A helical proline, with leucines close by, marks the site studied here on a histidine phosphatase family protein from Bacillaceae. The binder is a 63-residue miniprotein, and each variant is compared with the best design so far, the incumbent. Structures and outcomes alike are computed, not measured: every gain or loss expresses how a structure prediction model rates that variant's interface.

Target sequence: MEITFIRHGQGEHTLSLPESLQLEDPTLTEAGREQARSLSSVFDVTKDDLVVASPTRRTLQTASLIAGESGCRRVVHPLVSPRMFPQKQGAMTLPCDRMLDQETIGTEFPGFELGSGMDRNMWTSGINVLPHDEFAECADVFLRWTEEQGACHVYVVSHDGTITAYRERLRGETLSRAHFLSDAGWIRERFGQ

Starting binder: MTITLAELRKFADGVGRFSAEDLEKLEELEAQGEPDQATFEVDENTKDITYYVEGEEFIVFEY

In silico complex, binder last:
Amino acid sequence: MEITFIRHGQGEHTLSLPESLQLEDPTLTEAGREQARSLSSVFDVTKDDLVVASPTRRTLQTASLIAGESGCRRVVHPLVSPRMFPQKQGAMTLPCDRMLDQETIGTEFPGFELGSGMDRNMWTSGINVLPHDEFAECADVFLRWTEEQGACHVYVVSHDGTITAYRERLRGETLSRAHFLSDAGWIRERFGQ
Amino acid sequence: MTITLAELRKFADGVGRFSAEDLEKLEELEAQGEPDQATFEVDENTKDITYYVEGEEFIVFEY
């Protein structure tokens, strides 16, 4: 099984650091949209593929641009939502990392199906501050879910910390913030067998 | 780059991700009345902001 993990394009929350981290619901910048469009040319997404997005505007926008007119199935899934990496005891989710609610997603991104196979409270709290063992269980649920979809190729549009945490799980390695993907960066990971 | 302690407090309260230890350090510095400013550096590769007081590392905030 192979997953292509993709970090979203440049978002508004990075333009005026540190204060911009307090923006709720940051959108892609114009540069971020161009980055995502360029990825559409790199990936030959077909109707038999699956594109999964984190439930944030910037990841849904990136995923929409990557999927383009391919006709592929598109799913929004809270198990690839923003994750703090490394975990810090007592820290809270950054305002820019709060998820969109399901109503907003349904209205503004109607082509995305809501992901399944987890507790509904994941749509509220996500994986941002989950302890390591609870995250590991969530990651295994998500990875098994992707295998059950029967897609030819799976693309997961997510965040630097989230992708790095999944890569640690898949490789059985300790990674650091030095391993974070850049804006619109991507990596292919294999698992199973 | 410079930031007043009042501005740093506002940021810390707004993001909610400063550790209890770092918040205590800020509170102690605020109680002293001076210095009333810090400097900071942003590293976009490692995604952290390092705050300095009187040239010494004071708080490292990872975002």

The first variant combines G16→L and Y63→E, both in binder loops. G16 forms a backbone-to-backbone hydrogen bond with target M92, and Y63 rests against target L17 and L21. The result is a large predicted loss. No reliable pose emerges, but a charge may suit those leucines poorly, and replacing glycine may restrict the loop.

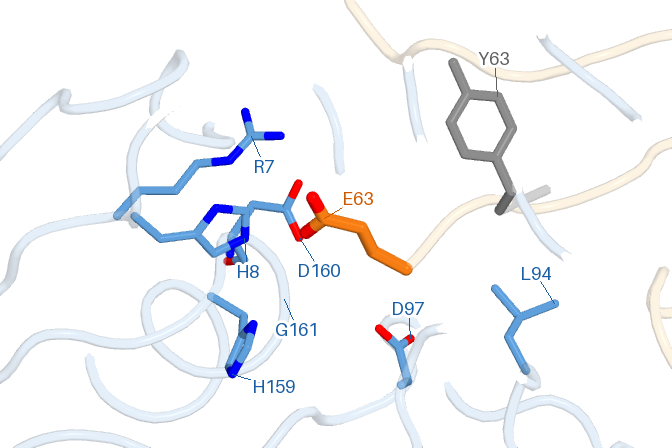
Y63→E, with the variant laid onto the earlier design's pose, showing the old side chain in gray, the new in orange, and target residues including R7, L94, D97 and D160 in blue. In every panel, a dashed line is a polar contact in that particular model; the discussion ignores those that don't recur across predictions.

R17→V and K47→W replace two basic binder residues. Loop residue R17 lies against target M84, A91 and L94. K47, in strand 3, forms a salt bridge with target D160, contacts R177 and F180, and sits near the like-charged target R7. This variant scores below the incumbent. Its placement is uncertain; valine may lack the reach of arginine, or tryptophan may be too bulky.

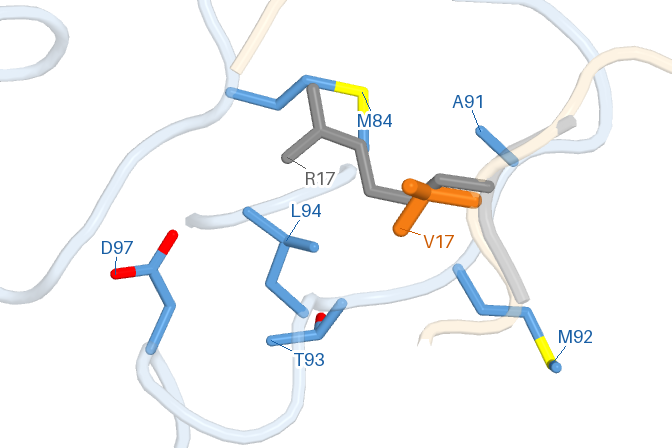
R17→V beside target M84, A91, M92 and L94.

E44→A shortens a loop side chain that touches target L17. The prediction is essentially unchanged, and the starting design stays. Alanine makes no persistent contact, while binder T46 settles against target R177, suggesting that the glutamate's contribution is small or easily replaced.

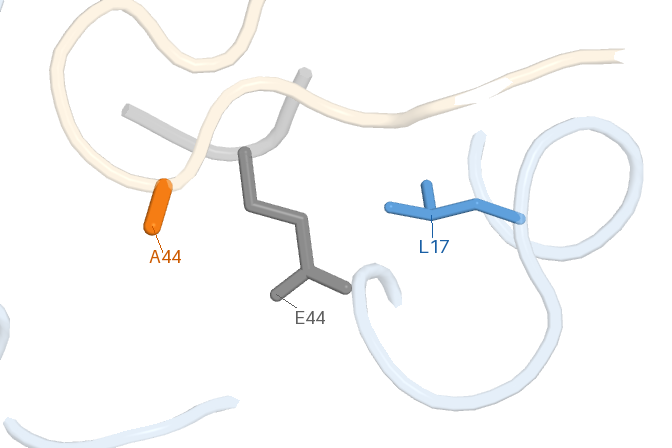
E44→A beside target L17.

Y63→L alters only the binder's terminal tyrosine, the partner of target L17 and L21. The variant comes out behind in the prediction. There is no dependable pose to inspect, but hydrophobicity alone seems insufficient here, and the ring or its hydroxyl may matter.

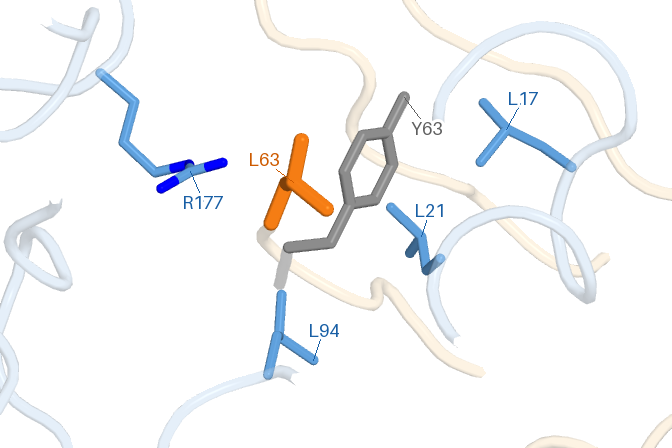
Y63→L with target L17, L21, L94 and R177.

E7→R changes a helix 1 residue with no lasting target contact, and K47→Q removes the positive charge near target D160 and R7. The modelled interface improves, and both changes enter the incumbent. Binder R7 forms a salt bridge with target E19, while Q47 hydrogen-bonds to target R7 and touches T14 and L17. Binder N45 gains hydrogen bonds, although G16 loses its own. Both the new charge pair and relief of repulsion could contribute.

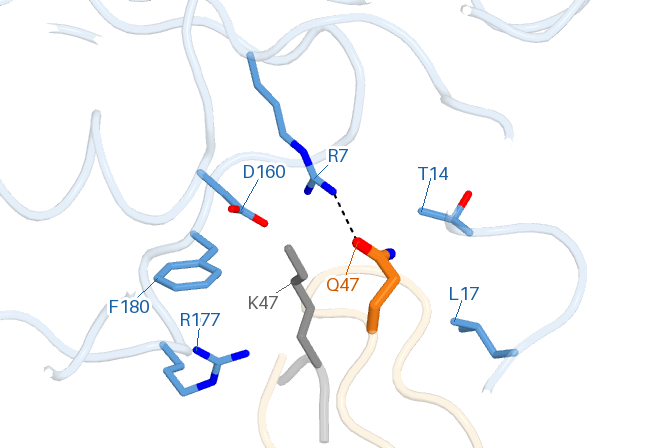
K47→Q among target R7, T14, L17, D160, R177 and F180.

The next variant carries N45→Y and Y63→S. In the incumbent, loop residue N45 hydrogen-bonds with target R7, F180 and S182, while Y63 now lies among target H13, L21, L94, C96 and D97. This is a poorer predicted binder. The model cannot place it with confidence, so crowding at position 45 and lost packing at 63 remain conjectures.

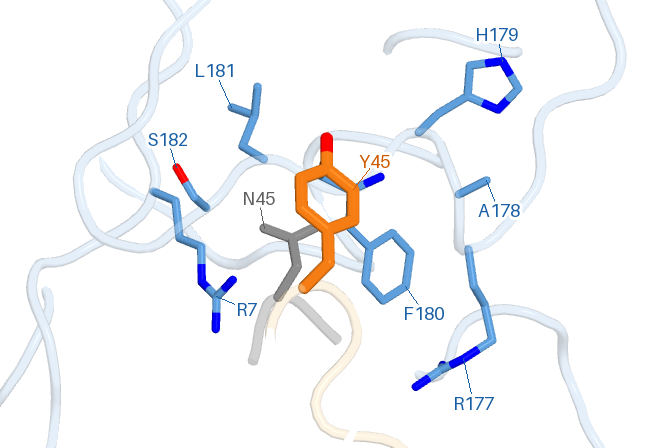
N45→Y near target R7, R177, F180 and S182.

E62→Y replaces a loop glutamate that pairs with target K88 and leans on R177. A predicted loss follows. Tyrosine touches target P86, K88 and R177 and hydrogen-bonds to the P86 backbone, but the salt bridge disappears, as do binder N45's bonds to target R7 and F180. The added packing apparently fails to compensate.

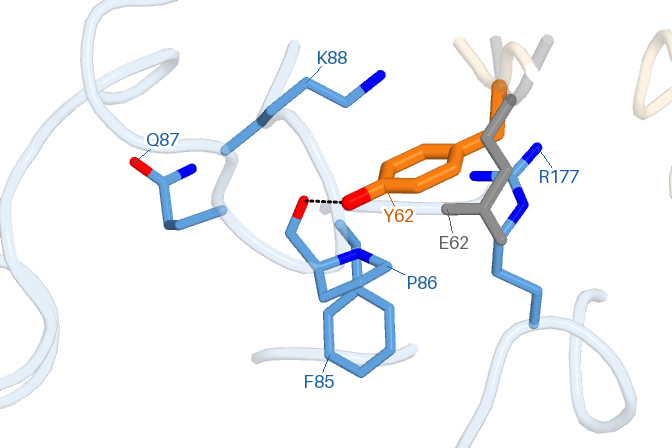
E62→Y with target P86, K88 and R177.

G16→M and E62→D enlarge a glycine that now only grazes target A91 and M92, and shorten the acidic partner of target K88. The variant scores far below the incumbent and has no trustworthy pose. Both variants that replace G16 fare very badly, hinting that this loop needs glycine, although neither isolates that change.

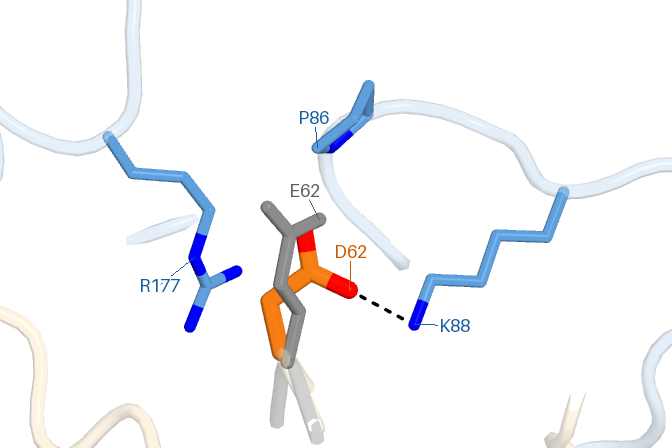
E62→D with target P86, K88 and R177.

F11→V removes a helix 1 ring that sits on target P18, while E62→I removes the charge facing target K88. The modelled interface deteriorates. With the binding geometry unresolved, reduced coverage of the proline and loss of the salt bridge are both plausible causes.

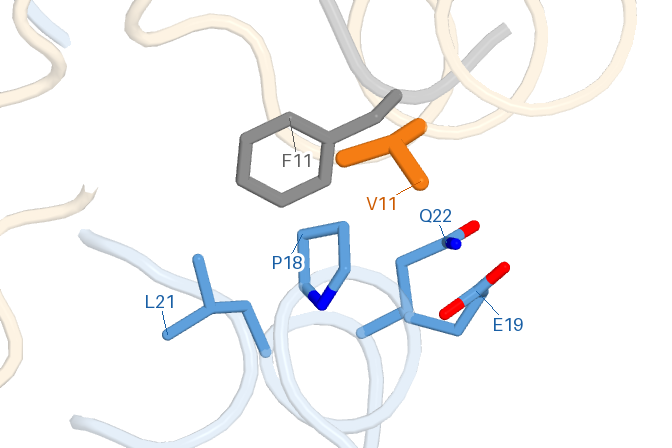
F11→V facing target P18, E19, L21 and Q22.

S19→D, in a loop, and D22→E, in helix 2, alter binder residues that have no stable target contacts. The pair comes out ahead in the prediction and is carried forward. D19 touches target K88, and E22 forms a salt bridge with it as binder E62 gives up its own. Binder R17 gains a backbone hydrogen bond to the same lysine, and G16 regains its bond to target M92. The added charge and longer reach may together secure this loop.

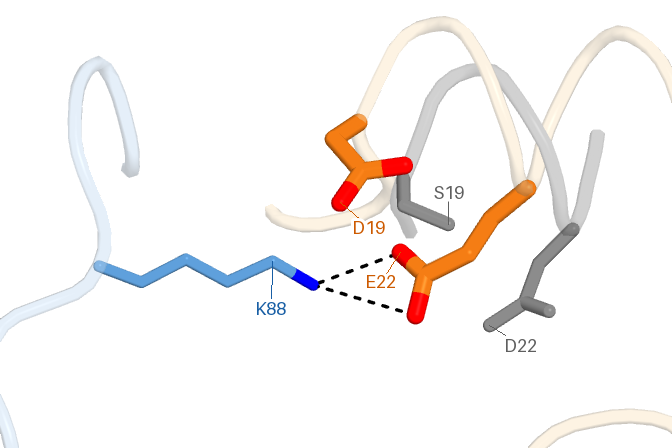
S19→D and D22→E around target K88.

F11→I and R17→G change the ring on target P18 and the arginine that spans target M84, A91 and L94 and bonds to K88 and M92. The predicted loss is large. Isoleucine still reaches target P18 and adds E19, whereas glycine holds no steady contact. Removing the arginine therefore seems the likelier cause, though the two effects are not separated.

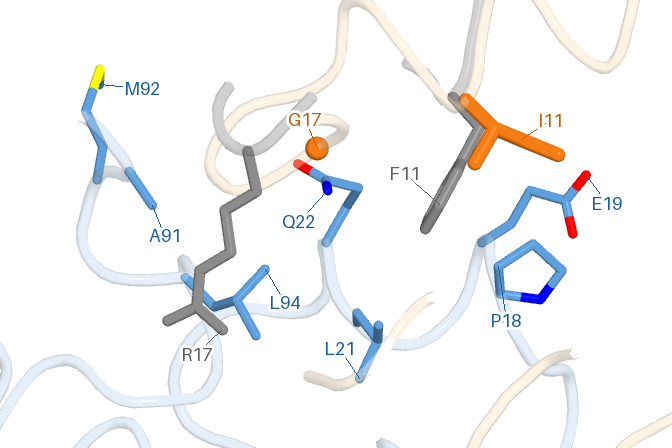
R17→G and F11→I with target P18, E19, A91, M92 and L94.

V15→I enlarges a helix 1 residue touching target Q22 and L94, and F61→K replaces a strand 4 ring lying against target L21. This variant scores below the incumbent. I15 meets target L94 and P95, while K61 ends up near target K88. Exchanging a hydrophobic contact for neighbouring positive charges may explain the loss.

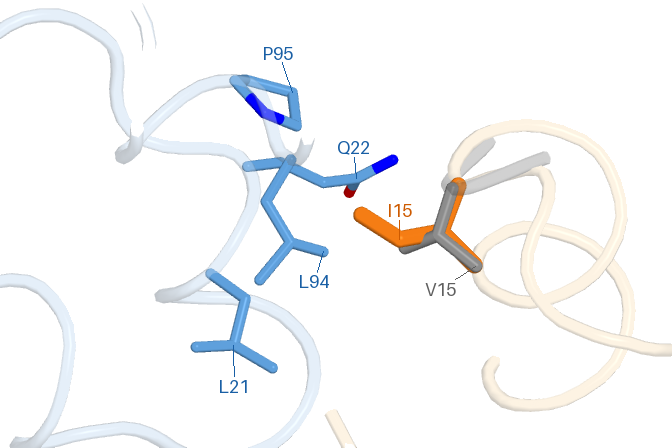
V15→I among target L21, Q22, L94 and P95.

Y51→F removes the hydroxyl from a strand 3 residue that only brushes target P18. The predicted gain is large, and the variant becomes the incumbent. F51 now sits against P18, as does binder I3, and F11 extends to target E19 and L21, although some contacts elsewhere lapse. A hydroxyl is costly to bury without a partner, so its removal probably lets the nonpolar side chains close around the proline.

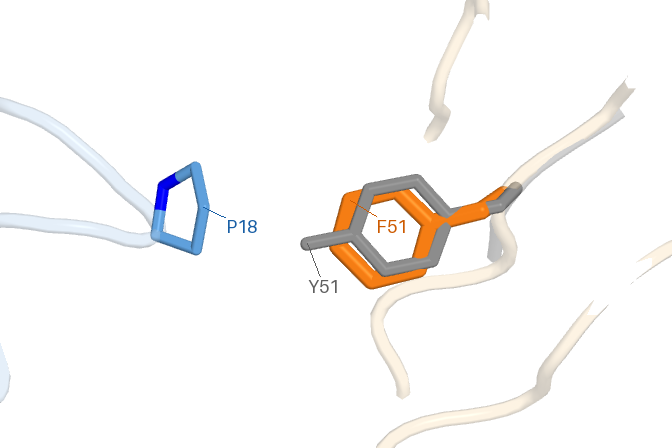
Y51→F beside target P18.

Q47→H and D48→E alter neighbours in strand 3. Q47 at this stage hydrogen-bonds to target R7 and D160 and touches F180, while D48 forms a salt bridge with target R177. The variant scores about level with the incumbent, which is retained. Histidine keeps the hydrogen bonds and adds a backbone bond to R177, but E48 scarcely contacts that arginine. The two effects may offset each other.

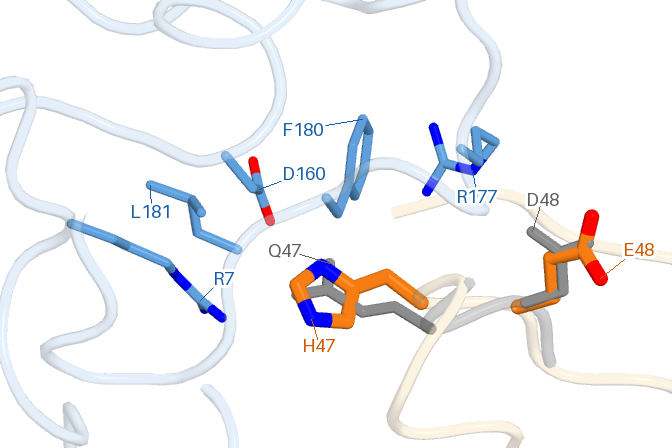
Q47→H and D48→E with target R7, D160, R177 and F180.

R7→T and D19→E replace the binder arginine paired with target E19 and the aspartate touching target K88. The result is a poorer predicted binder. Threonine touches target E19 without a charge pair, while the new glutamate forms a salt bridge with K88. That lysine already has binder E22 as a partner, so another may be worth less than the bridge surrendered.

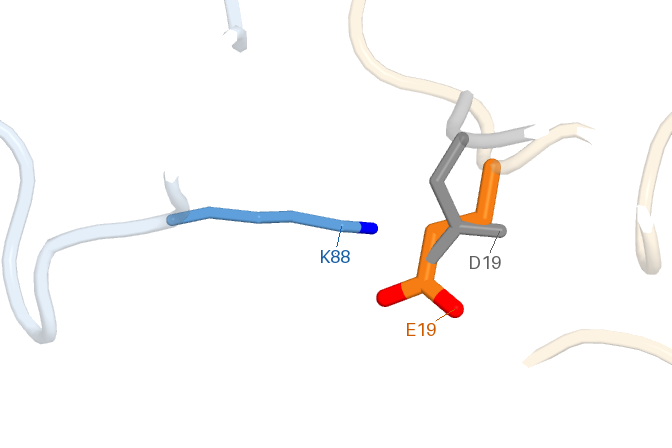
D19→E beside target K88.

The best design overall carries E7→R, S19→D, D22→E, K47→Q and Y51→F. It scores far above the starting binder, and its interface is predicted with confidence.

Final binder: MTITLARLRKFADGVGRFDAEELEKLEELEAQGEPDQATFEVDENTQDITFYVEGEEFIVFEY

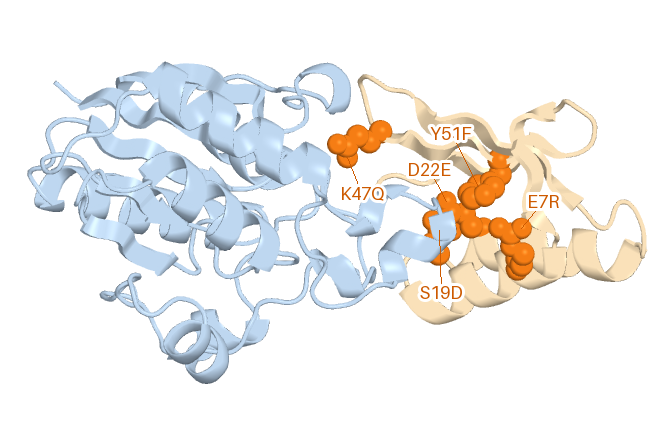
The final complex, with the target in pale blue, the binder in pale orange and side chains that differ from the start as orange spheres.

The predictions favor a nonpolar cover over target L17, P18 and L21, supplied by binder I3, F11, F40, V42, I49, F51 and Y63. Single changes support phenylalanine over tyrosine at 51 and tyrosine over leucine at 63. Beside this patch, binder V15 meets target L94, G16 bonds to the M92 backbone, and the long R17 side chain lies across M84, A91 and L94; the case for keeping them rests on paired changes. Around the edge, the predictions favor complementary polar groups: arginine at binder position 7 for target E19, acids at 19 and 22 for K88, and a neutral hydrogen-bonding residue at 47 between target R7 and D160. They argue against tyrosine at 62 and, less directly, against bulk at 16, truncation at 11 or 17, and positive charge beside target R7 or K88.